The starting design is a 112-residue nanobody modelled against a Hyphomicrobiales protein containing an Activator of Hsp90 ATPase homologue 1/2-like C-terminal domain. It sits on the target mainly through CDR2 and CDR1, with some help from the framework and little from CDR3.

Target: MTRTLNAPRALVWKAWTEPEHIVRWWGPRNYTTKIIKQDVRVGGEWRYQQETPEGDAYVFIGKFLEVVEPEKLVNTFGVEGMFEDKTLVETHTFEERDGKTFYRSISRFDTIEERDGMVASGMEGGARESMDKLEELLADLQQA

Starting design: EVQLVESGGGLVQAGGSLRLSCVASGILRKDGLLAWYRQPPGNERDWVATIIMGYLWYADSVKGRFTVSRDNAKNTLYLQMNSLEPEDTATYYCWDKPNNIWGQGTLVTVSS

Predicted complex (target, then binder):
């Protein structure tokens, strides 16, 4: 997935790494996000709770594998109680261009079938909602 | 109330393929957790695969052979099972976590 974000890379990095920002953009609209852990270092844990409007809750977890501020984050991705040691790995890269940030994400899966299933199940729609919320947050943060 | 109905089970020879369907008769949550479980004869129910927010997870025993997917327009969860082995013999159930509802199951028998 790629996206051009209308903000300096330093601000985008803060939005990805600081709990007070992550709670405002991470996840689908109308979900409530709590940050339980956000230890942005190699080997550090991240742990976010999401609660639906109906009161169902999911805890997403992972570890940071690479942290190269302000250009690259690599993390594992799983769900507490079910997928804590899974090998899904996300790579996030940030390039600054003309005062804006070119964002790219790449997900590595265990098999080609898992990748194709993710595309077929509409992952793109959920990721788009999170990216739309991020752009709204970045705009709010830049108002004077 | 949501109800889930599995279908597509049957008898297949080892190395064969089946596609299971789980059709919902109510509203499924778009980003909610949906899963496949299986219960081998005389054993406890084991986790097979999960889809949540478009992310997919598989038990180690089925990785590379099984694929889970969903079609929100049809309220349907699928399990494509390839390279079936006799140990895949089980009743397969779908589970919708937000409503905590299980289907009644569909039997898969893999003969050697």
């Amino acid at each position: 997935m790629t996206r051009t974000l209308n903000a300096p890379r330093a601000l985008v990095w803060k939005a990805w790494t600081e709990p007070e920002h992550i709670v405002r953009w991470w996840g689908p609209r109308n979900y409530t996000t709590k940050i339980i852990k956000q230890d942005v270092r190699v080997g550090g844990e991240w742990r976010y709770q999401q609660e639906t409007p109906e009161g169902d809750a999911y805890v997403f977890i992972g570890k940071f594998l690479e942290v190269v501020e302000p250009e690259k984050l690599v993390n594992t991705f799983g769900v507490e109680g079910m997928f804590e040691d899974k090998t899904l790995v996300e790579t996030h890269t940030f390039e600054e261009r003309d005062g804006k940030t070119f964002y790219r994400s790449i997900s590595r899966f265990d098999t080609i079938e898992e990748r194709d299933g993710m595309v077929a199940s509409g992952m793109e729609g959920g990721a788009r909602e999170s990216m739309d919320k991020l752009e709204e947050l970045l705009a709010d943060l830049q108002q004077a | 109330e949501v109800q889930l109905v599995e279908s597509g089970g049957g008898l297949v020879q080892a190395g064969g393929s089946l596609r299971l369907s789980c059709v919902a008769s109510g509203i499924l949550r778009k980003d909610g957790l949906l899963a496949w479980y299986r219960q081998p004869p005389g054993n406890e129910r084991d986790w097979v695969a999960t889809i949540i927010m478009g992310y997919l997870w598989y038990a180690d025993s089925v990785k590379g052979r099984f694929t889970v997917s969903r079609d929100n327009a049809k309220n349907t969860l699928y399990l494509q099972m390839n390279s079936l082995e006799p140990e895949d013999t089980a009743t397969y159930y779908c589970w919708d976590k937000p409503n905590n509802i299980w289907g009644q199951g569909t039997l898969v028998t893999v003969s050697s």

In CDR2, binder Ile52, Met53, Tyr55 and Trp57 cover a largely hydrophobic surface that includes target Tyr58, Phe60, Phe77, Val79 and Leu88. In CDR1, binder Arg29 forms salt bridges with target Glu54 and Asp56, and binder Lys30 pairs with target Glu129. Numbering is sequential along each chain, not by an antibody scheme, and both chains have a Tyr58.

All structures and outcomes here are computed rather than measured, with binding predicted from a model's assessment of the interface. Each trial mutates the working design, meaning the best so far, and is compared with it.

## Trial 1: L33D

Binder Leu33, in CDR1, lies against target Tyr58 and Met82 and makes a backbone hydrogen bond to that tyrosine. With L33D, predicted binding is weaker. The model cannot place the variant reliably, but a likely cost is burying a carboxylate where leucine offers a nonpolar surface.

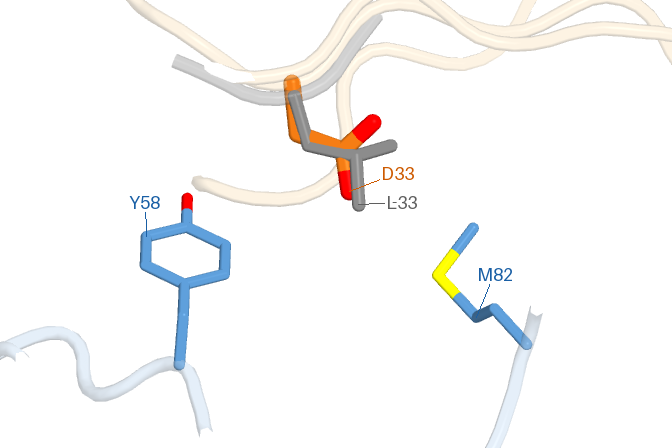
L33D beside target Tyr58 and Met82, with the old side chain gray, the new one orange and target residues blue. These views use one predicted model apiece and draw its polar contacts as dashes; the text counts only contacts that most of the models share.

## Trial 2: M53W

M53W puts an indole in place of the CDR2 methionine that touches target Pro28 and Phe60. The calculation disfavors it and gives no dependable pose. Methionine can bend to fit a space that rigid, bulky tryptophan may not.

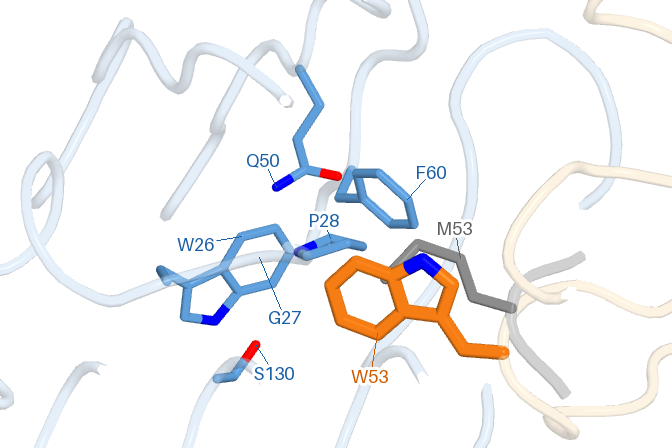
M53W among target Trp26, Pro28, Gln50 and Phe60.

## Trial 3: I52D/G54R

In CDR2, binder Ile52 rests on target Tyr58 and Phe60, while Gly54 only grazes target Met118, Ser121 and Met123. The double mutant underperforms in silico, and its placement is uncertain. Both mutations bring charge near hydrophobic side chains, and arginine adds considerable bulk, so either could be responsible.

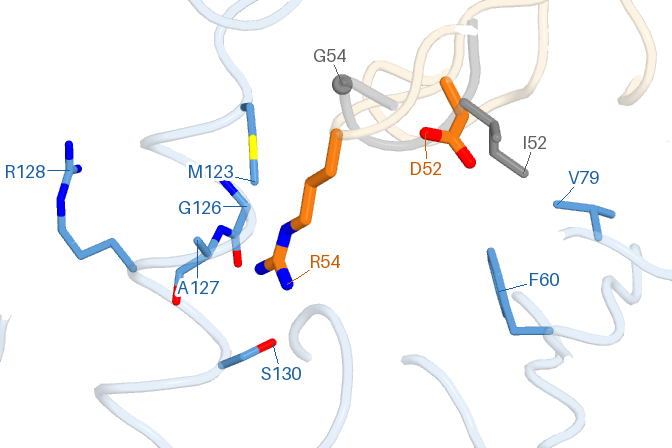
I52D/G54R overlaid on the earlier pose, near target Phe60, Val79 and Met123.

## Trial 4: Y55N/K97P

Binder Tyr55 contacts target Phe77, Leu88 and Met123 and hydrogen-bonds to Glu90. Lys97, in CDR3, leans on target Tyr58. Predicted affinity falls with Y55N/K97P, and no reliable complex emerges. Asparagine may be too short to replace the ring, or proline may distort CDR3.

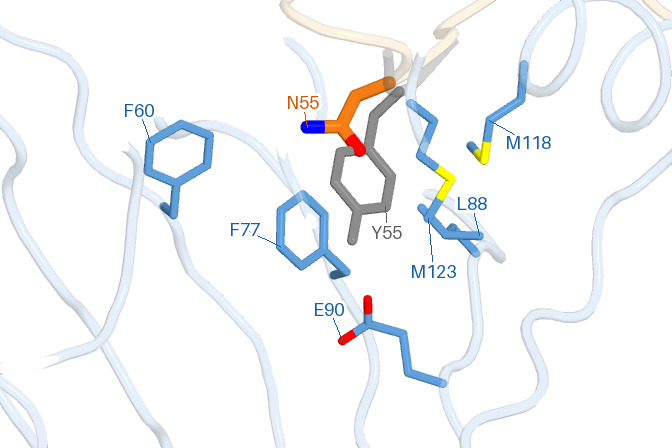
Y55N overlaid on the earlier pose, with target Phe77, Leu88, Glu90 and Met123.

## Trial 5: L33W/W57F

This pair enlarges binder Leu33, next to target Tyr58 and Met82, and shrinks binder Trp57, which spans target Phe77, Gly78, Val79, Phe83, Lys86 and Leu88. It is favored by the calculation and becomes the working design.

Trp33 keeps leucine's contacts and adds target Val79. Phe57 gives up target Gly78 and Phe83 but gains Met82. Elsewhere, binder Met53 reaches target Tyr31 and Gln50, binder Thr50 moves from target Phe83 to Met82, and binder Arg29 loses its salt bridge to target Glu54. Fuller packing around target Val79 and Met82 may explain the gain, though neither mutation is tested alone.

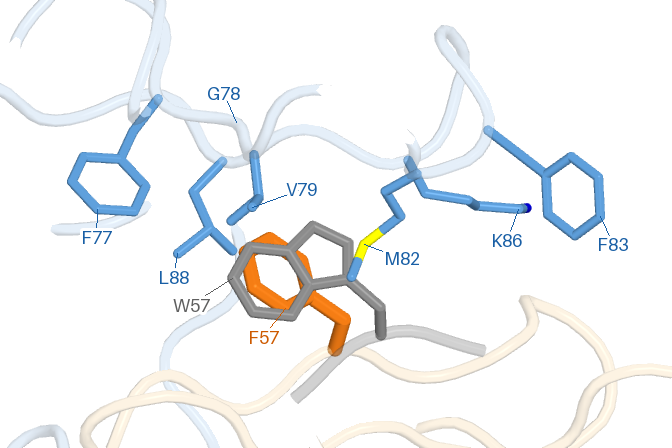
W57F with target Phe77, Val79, Met82, Phe83, Lys86 and Leu88.

## Trial 6: G32L/Y55F/L56F

Binder Tyr55 now sits against target Phe60 and Phe77. Gly32 in CDR1 and Leu56 in CDR2 only brush target Tyr58 and Leu88, respectively. Predicted binding is much weaker for the triple mutant, which has no trustworthy pose. Possible causes include crowding from the larger side chains, the loss of glycine's flexibility and the missing tyrosine hydroxyl.

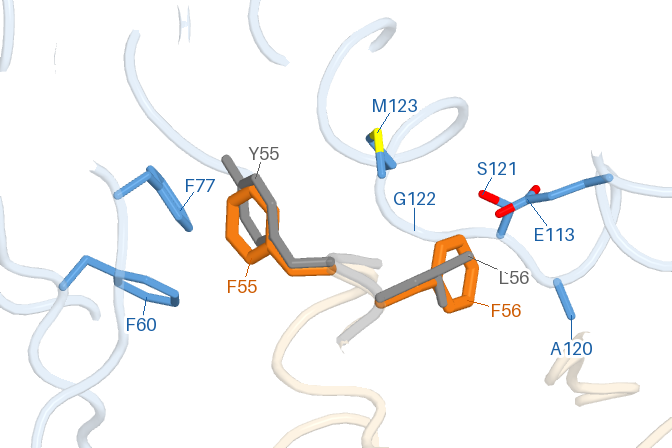
Y55F/L56F overlaid on the earlier pose, near target Phe60, Phe77, Ser121 and Met123.

## Trial 7: Y55E/L56R

Here charged residues replace binder Tyr55, on target Phe60 and Phe77, and Leu56, at the edge of target Leu88. The change is predicted to be strongly deleterious. New contacts cannot be assigned with confidence, but glutamate is probably a poor partner for phenylalanine rings, and the arginine may add its own cost.

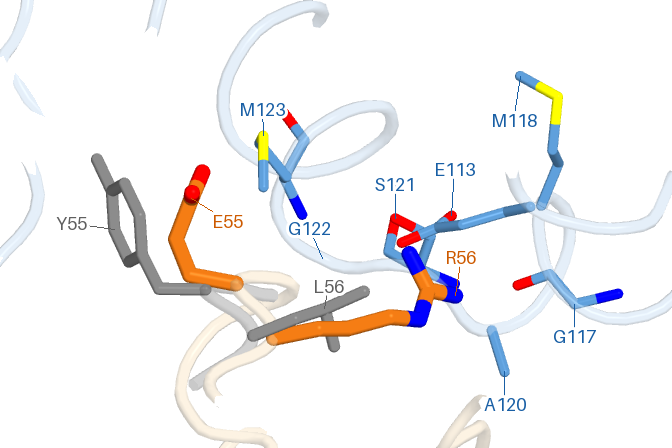
Y55E/L56R overlaid on the earlier pose, with target Glu113, Met118, Ser121 and Met123.

## Trial 8: I52M/F57H/P98Y

Binder Ile52 touches target Tyr58 and Val79, and Phe57 covers target Phe77, Val79, Met82, Lys86 and Leu88. Pro98, in CDR3, just reaches target Asp56 and Tyr58. Predicted affinity falls sharply when all three change, and the binding mode is unresolved. A more polar histidine in a hydrophobic site is a reasonable suspect, but its effect cannot be separated from the others.

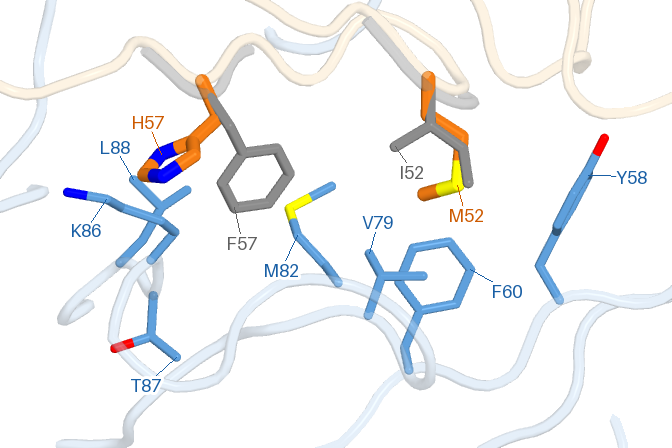
I52M/F57H overlaid on the earlier pose, near target Tyr58, Val79, Met82 and Leu88.

## Trial 9: D31Y

Binder Asp31, in CDR1, lies against target Tyr31. D31Y outperforms the working design in silico and is carried forward. The new tyrosine keeps that contact, adds target Pro28 and Gly126, and hydrogen-bonds to the Gly126 backbone. Glycine leaves the surface of a helix exposed, which plausibly suits a flat ring tipped with a hydroxyl.

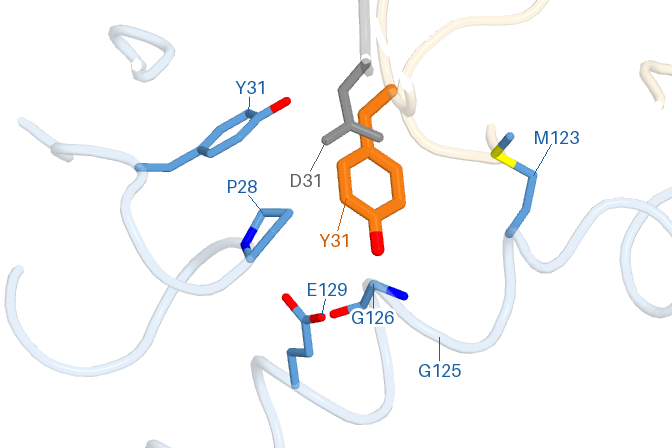
D31Y with target Pro28, Tyr31, Gly126 and Glu129.

## Trial 10: G32T/I52V/Y55P

Binder Gly32 has marginal contact with target Tyr58, Ile52 meets target Tyr58 and Val79, and Tyr55 now lies on target Phe77 and Leu88. The calculation strongly disfavors this combination and finds no convincing placement. Proline removes the aromatic ring and constrains the CDR2 backbone, while valine shortens a packing side chain. Either could hurt, as could a branched threonine in place of glycine.

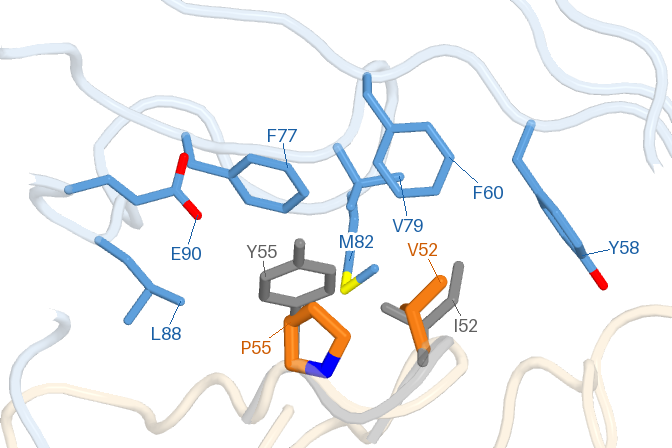
I52V/Y55P overlaid on the earlier pose, with target Tyr58, Phe77, Val79 and Leu88.

## Trial 11: I52L/Y58K/P98N

Binder Ile52 contacts target Tyr58 and Val79, the binder's own Tyr58 in CDR2 rests on target Glu114, and binder Pro98 skims target Asp56 and Tyr58. Predicted affinity rises substantially, and all three mutations join the working design.

Leu52 keeps isoleucine's partners and adds target Phe60. Lys58 forms salt bridges with target Asp110 and Glu114, and Asn98 hydrogen-bonds to target Asp56 and Tyr58. Binder Ile51 and Met53 also pick up target Met118 and Tyr58, respectively. Better shape, complementary charge and new hydrogen bonds could all contribute, in unknown shares.

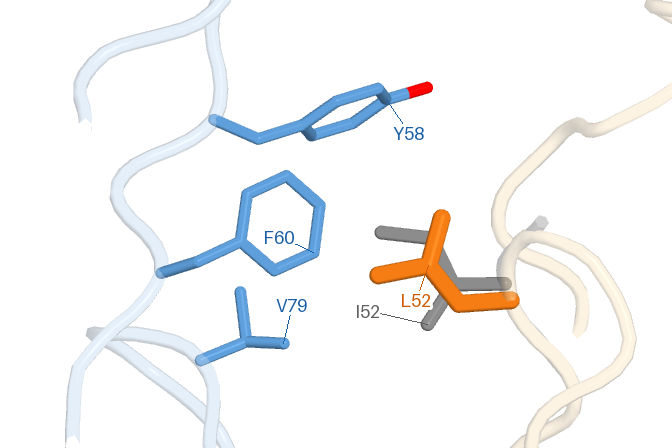
I52L with target Tyr58, Phe60 and Val79.

## Trial 12: Y31G/A59P/N98D

Binder Tyr31 now lies along target Pro28, Gly125, Gly126 and Glu129, hydrogen-bonding to the last two. Ala59, in CDR2, hardly meets target Glu84 and Lys86, while Asn98 bonds to target Asp56 and Tyr58. This variant underperforms badly in silico, without a reliable pose. Glycine removes the ring's contacts, Asp98 would probably repel target Asp56, and proline may strain the backbone.

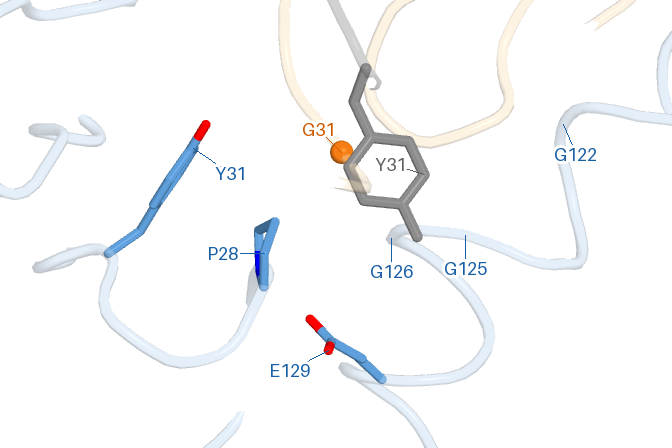
Y31G near target Pro28, Gly125, Gly126 and Glu129.

## Trial 13: T50Y

Binder Thr50, in CDR2, touches target Met82. Predicted binding is far weaker with T50Y. The tyrosine reaches both Met82 and Phe83 on the target, but contacts disappear between binder Trp33 and target Gly81 and between binder Trp47 and target Glu84. Binder Asn98 also stops packing against target Asp56. The larger ring may wedge its neighbors away, so a local gain in contact can mislead.

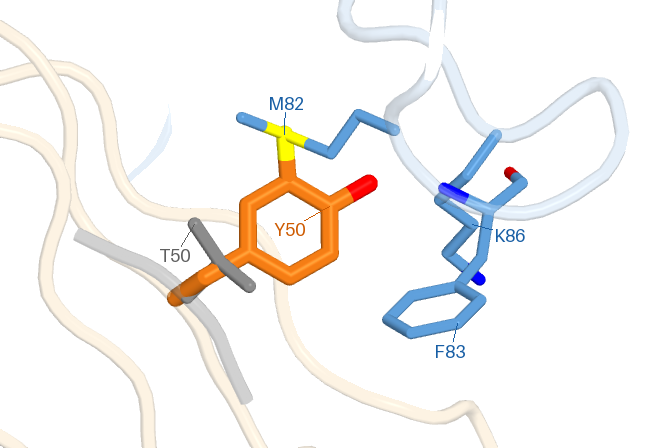
T50Y beside target Met82, Phe83 and Lys86.

## Trial 14: W33V/L52F/M53I

Binder Trp33, Leu52 and Met53 all touch target Tyr58, and between them cover target Pro28, Gln50, Phe60, Val79, Gly81 and Met82. Replacing them together is predicted to be highly deleterious, and leaves the pose in doubt. All three replacements are hydrophobic, which suggests that size and branching matter in this cluster too.

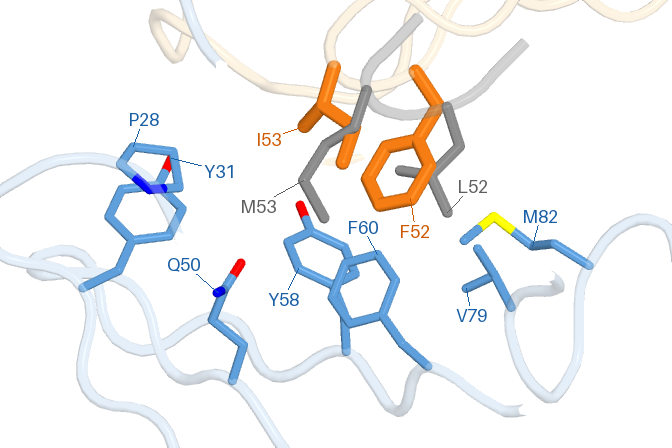
L52F/M53I among target Pro28, Gln50, Tyr58, Phe60 and Val79.

## Trial 15: Y31F/G54V

Y31F removes the hydroxyl from the binder tyrosine that bonds to target Gly126 and Glu129. G54V adds a branched side chain where the binder lightly touches target Met118 and Met123. Predicted affinity drops steeply, with no dependable structure to inspect. Lost hydrogen bonds are one explanation, and a need for glycine's small size or backbone freedom is another.

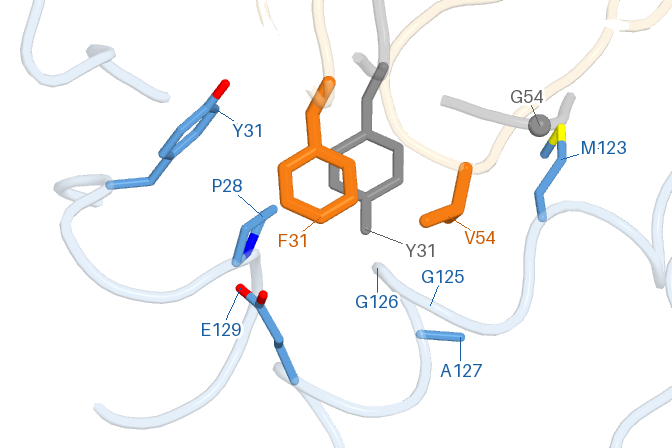
Y31F/G54V with target Pro28, Met123, Gly126 and Glu129.

## Trial 16: Y31D/L52V/N98P

Two mutations restore starting residues, removing binder Tyr31 from target Gly126 and Glu129 and binder Asn98 from target Asp56 and Tyr58. The third shortens binder Leu52, which contacts target Tyr58, Phe60 and Val79. The set is heavily disfavored by the calculation and cannot be placed with confidence. Lost hydrogen bonds and thinner packing probably add up.

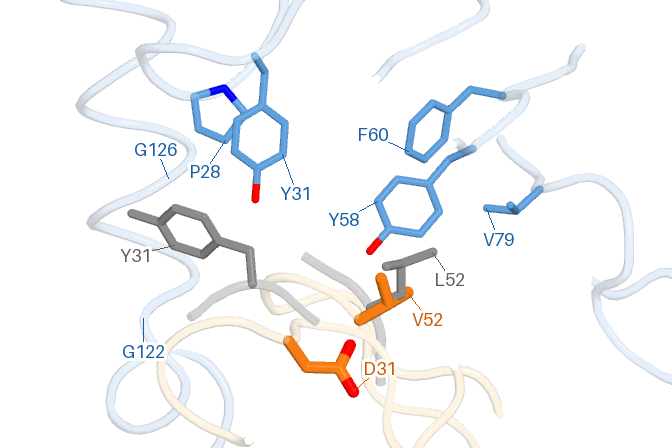
Y31D/L52V overlaid on the earlier pose, near target Pro28, Tyr58, Phe60 and Gly126.

## Trial 17: K30N

Binder Lys30, in CDR1, forms a salt bridge with target Glu129. K30N makes predicted binding much weaker. The shorter, neutral asparagine loses the bridge and only grazes target Tyr31. Binder Tyr31 also loses its hydrogen bond to target Gly126, while binder Trp33 and Tyr37 lose contact with target Gly81 and Phe83, respectively. The charge pair may therefore help position more than its own loop.

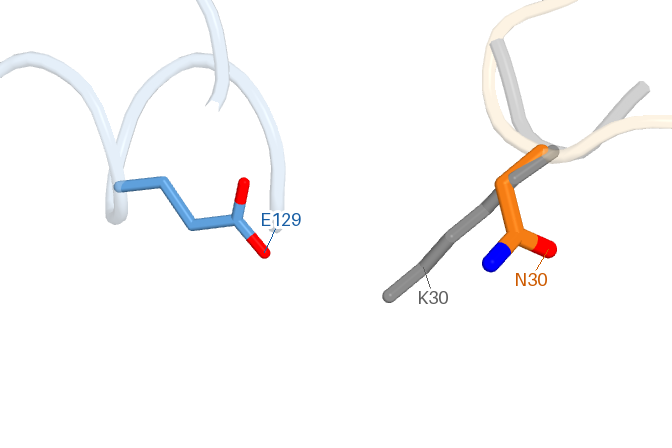
K30N with target Glu129.

## Trial 18: Y31Q

Y31Q puts a flexible amide in place of the binder ring that lies on target Pro28, Gly125, Gly126 and Glu129. It underperforms in silico. Glutamine makes only glancing contacts and reproduces neither hydrogen bond. Binder Ile51 gains target Met123, but framework Tyr37 and Trp47 lose target Phe83 and Glu84, respectively. A polar tip seems insufficient without a ring to pack and orient it.

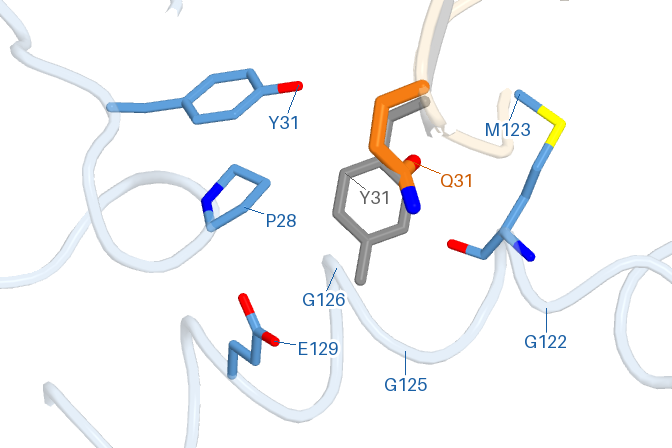
Y31Q among target Pro28, Tyr31, Gly122, Met123, Gly126 and Glu129.

## The resulting design

The best design overall comes from trial 11 and carries D31Y/L33W/I52L/W57F/Y58K/P98N. Its predicted binding is far stronger than that of the starting design, and its interface is modelled with confidence.

Final sequence: EVQLVESGGGLVQAGGSLRLSCVASGILRKYGWLAWYRQPPGNERDWVATILMGYLFKADSVKGRFTVSRDNAKNTLYLQMNSLEPEDTATYYCWDKNNNIWGQGTLVTVSS

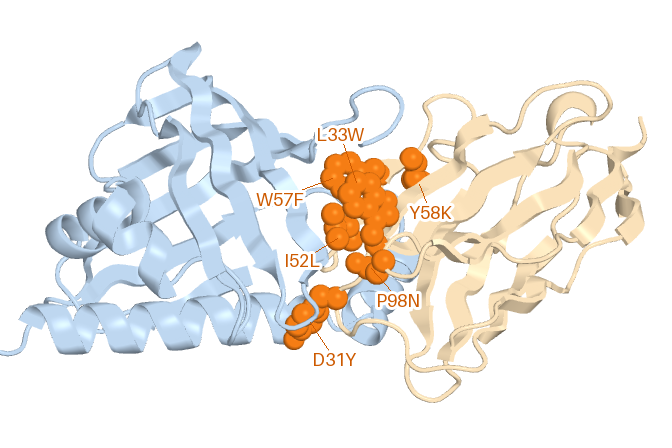
The whole final complex, with the target pale blue, the binder pale orange and side chains that differ from the start as orange spheres.

The predictions favor a closely fitted hydrophobic center. Binder Trp33, Leu52 and Met53 together cover target Tyr58, Phe60 and Val79, while the aromatic Tyr55 and Phe57 cover target Phe77 and Leu88. Around that center, they favor a binder tyrosine at 31 against the target helix and a lysine at 30 facing target Glu129, both supported by single mutations. Binder Lys58 near target Asp110 and Glu114, and Asn98 near target Asp56, also suit the acidic rim. Like Trp33, Leu52 and Phe57, however, they enter only alongside other mutations.

The calculation disfavors aspartate at binder position 33, large aromatics at 50 and 53, and the tested replacements of Lys30 and Tyr31. Every variant that changes binder Gly32, Gly54 or Tyr55 also underperforms in silico, though always with other mutations present. On these predictions, the safer course is to keep those three residues, keep charge out of the hydrophobic center, and put complementary charges and hydrogen bonds at its edge.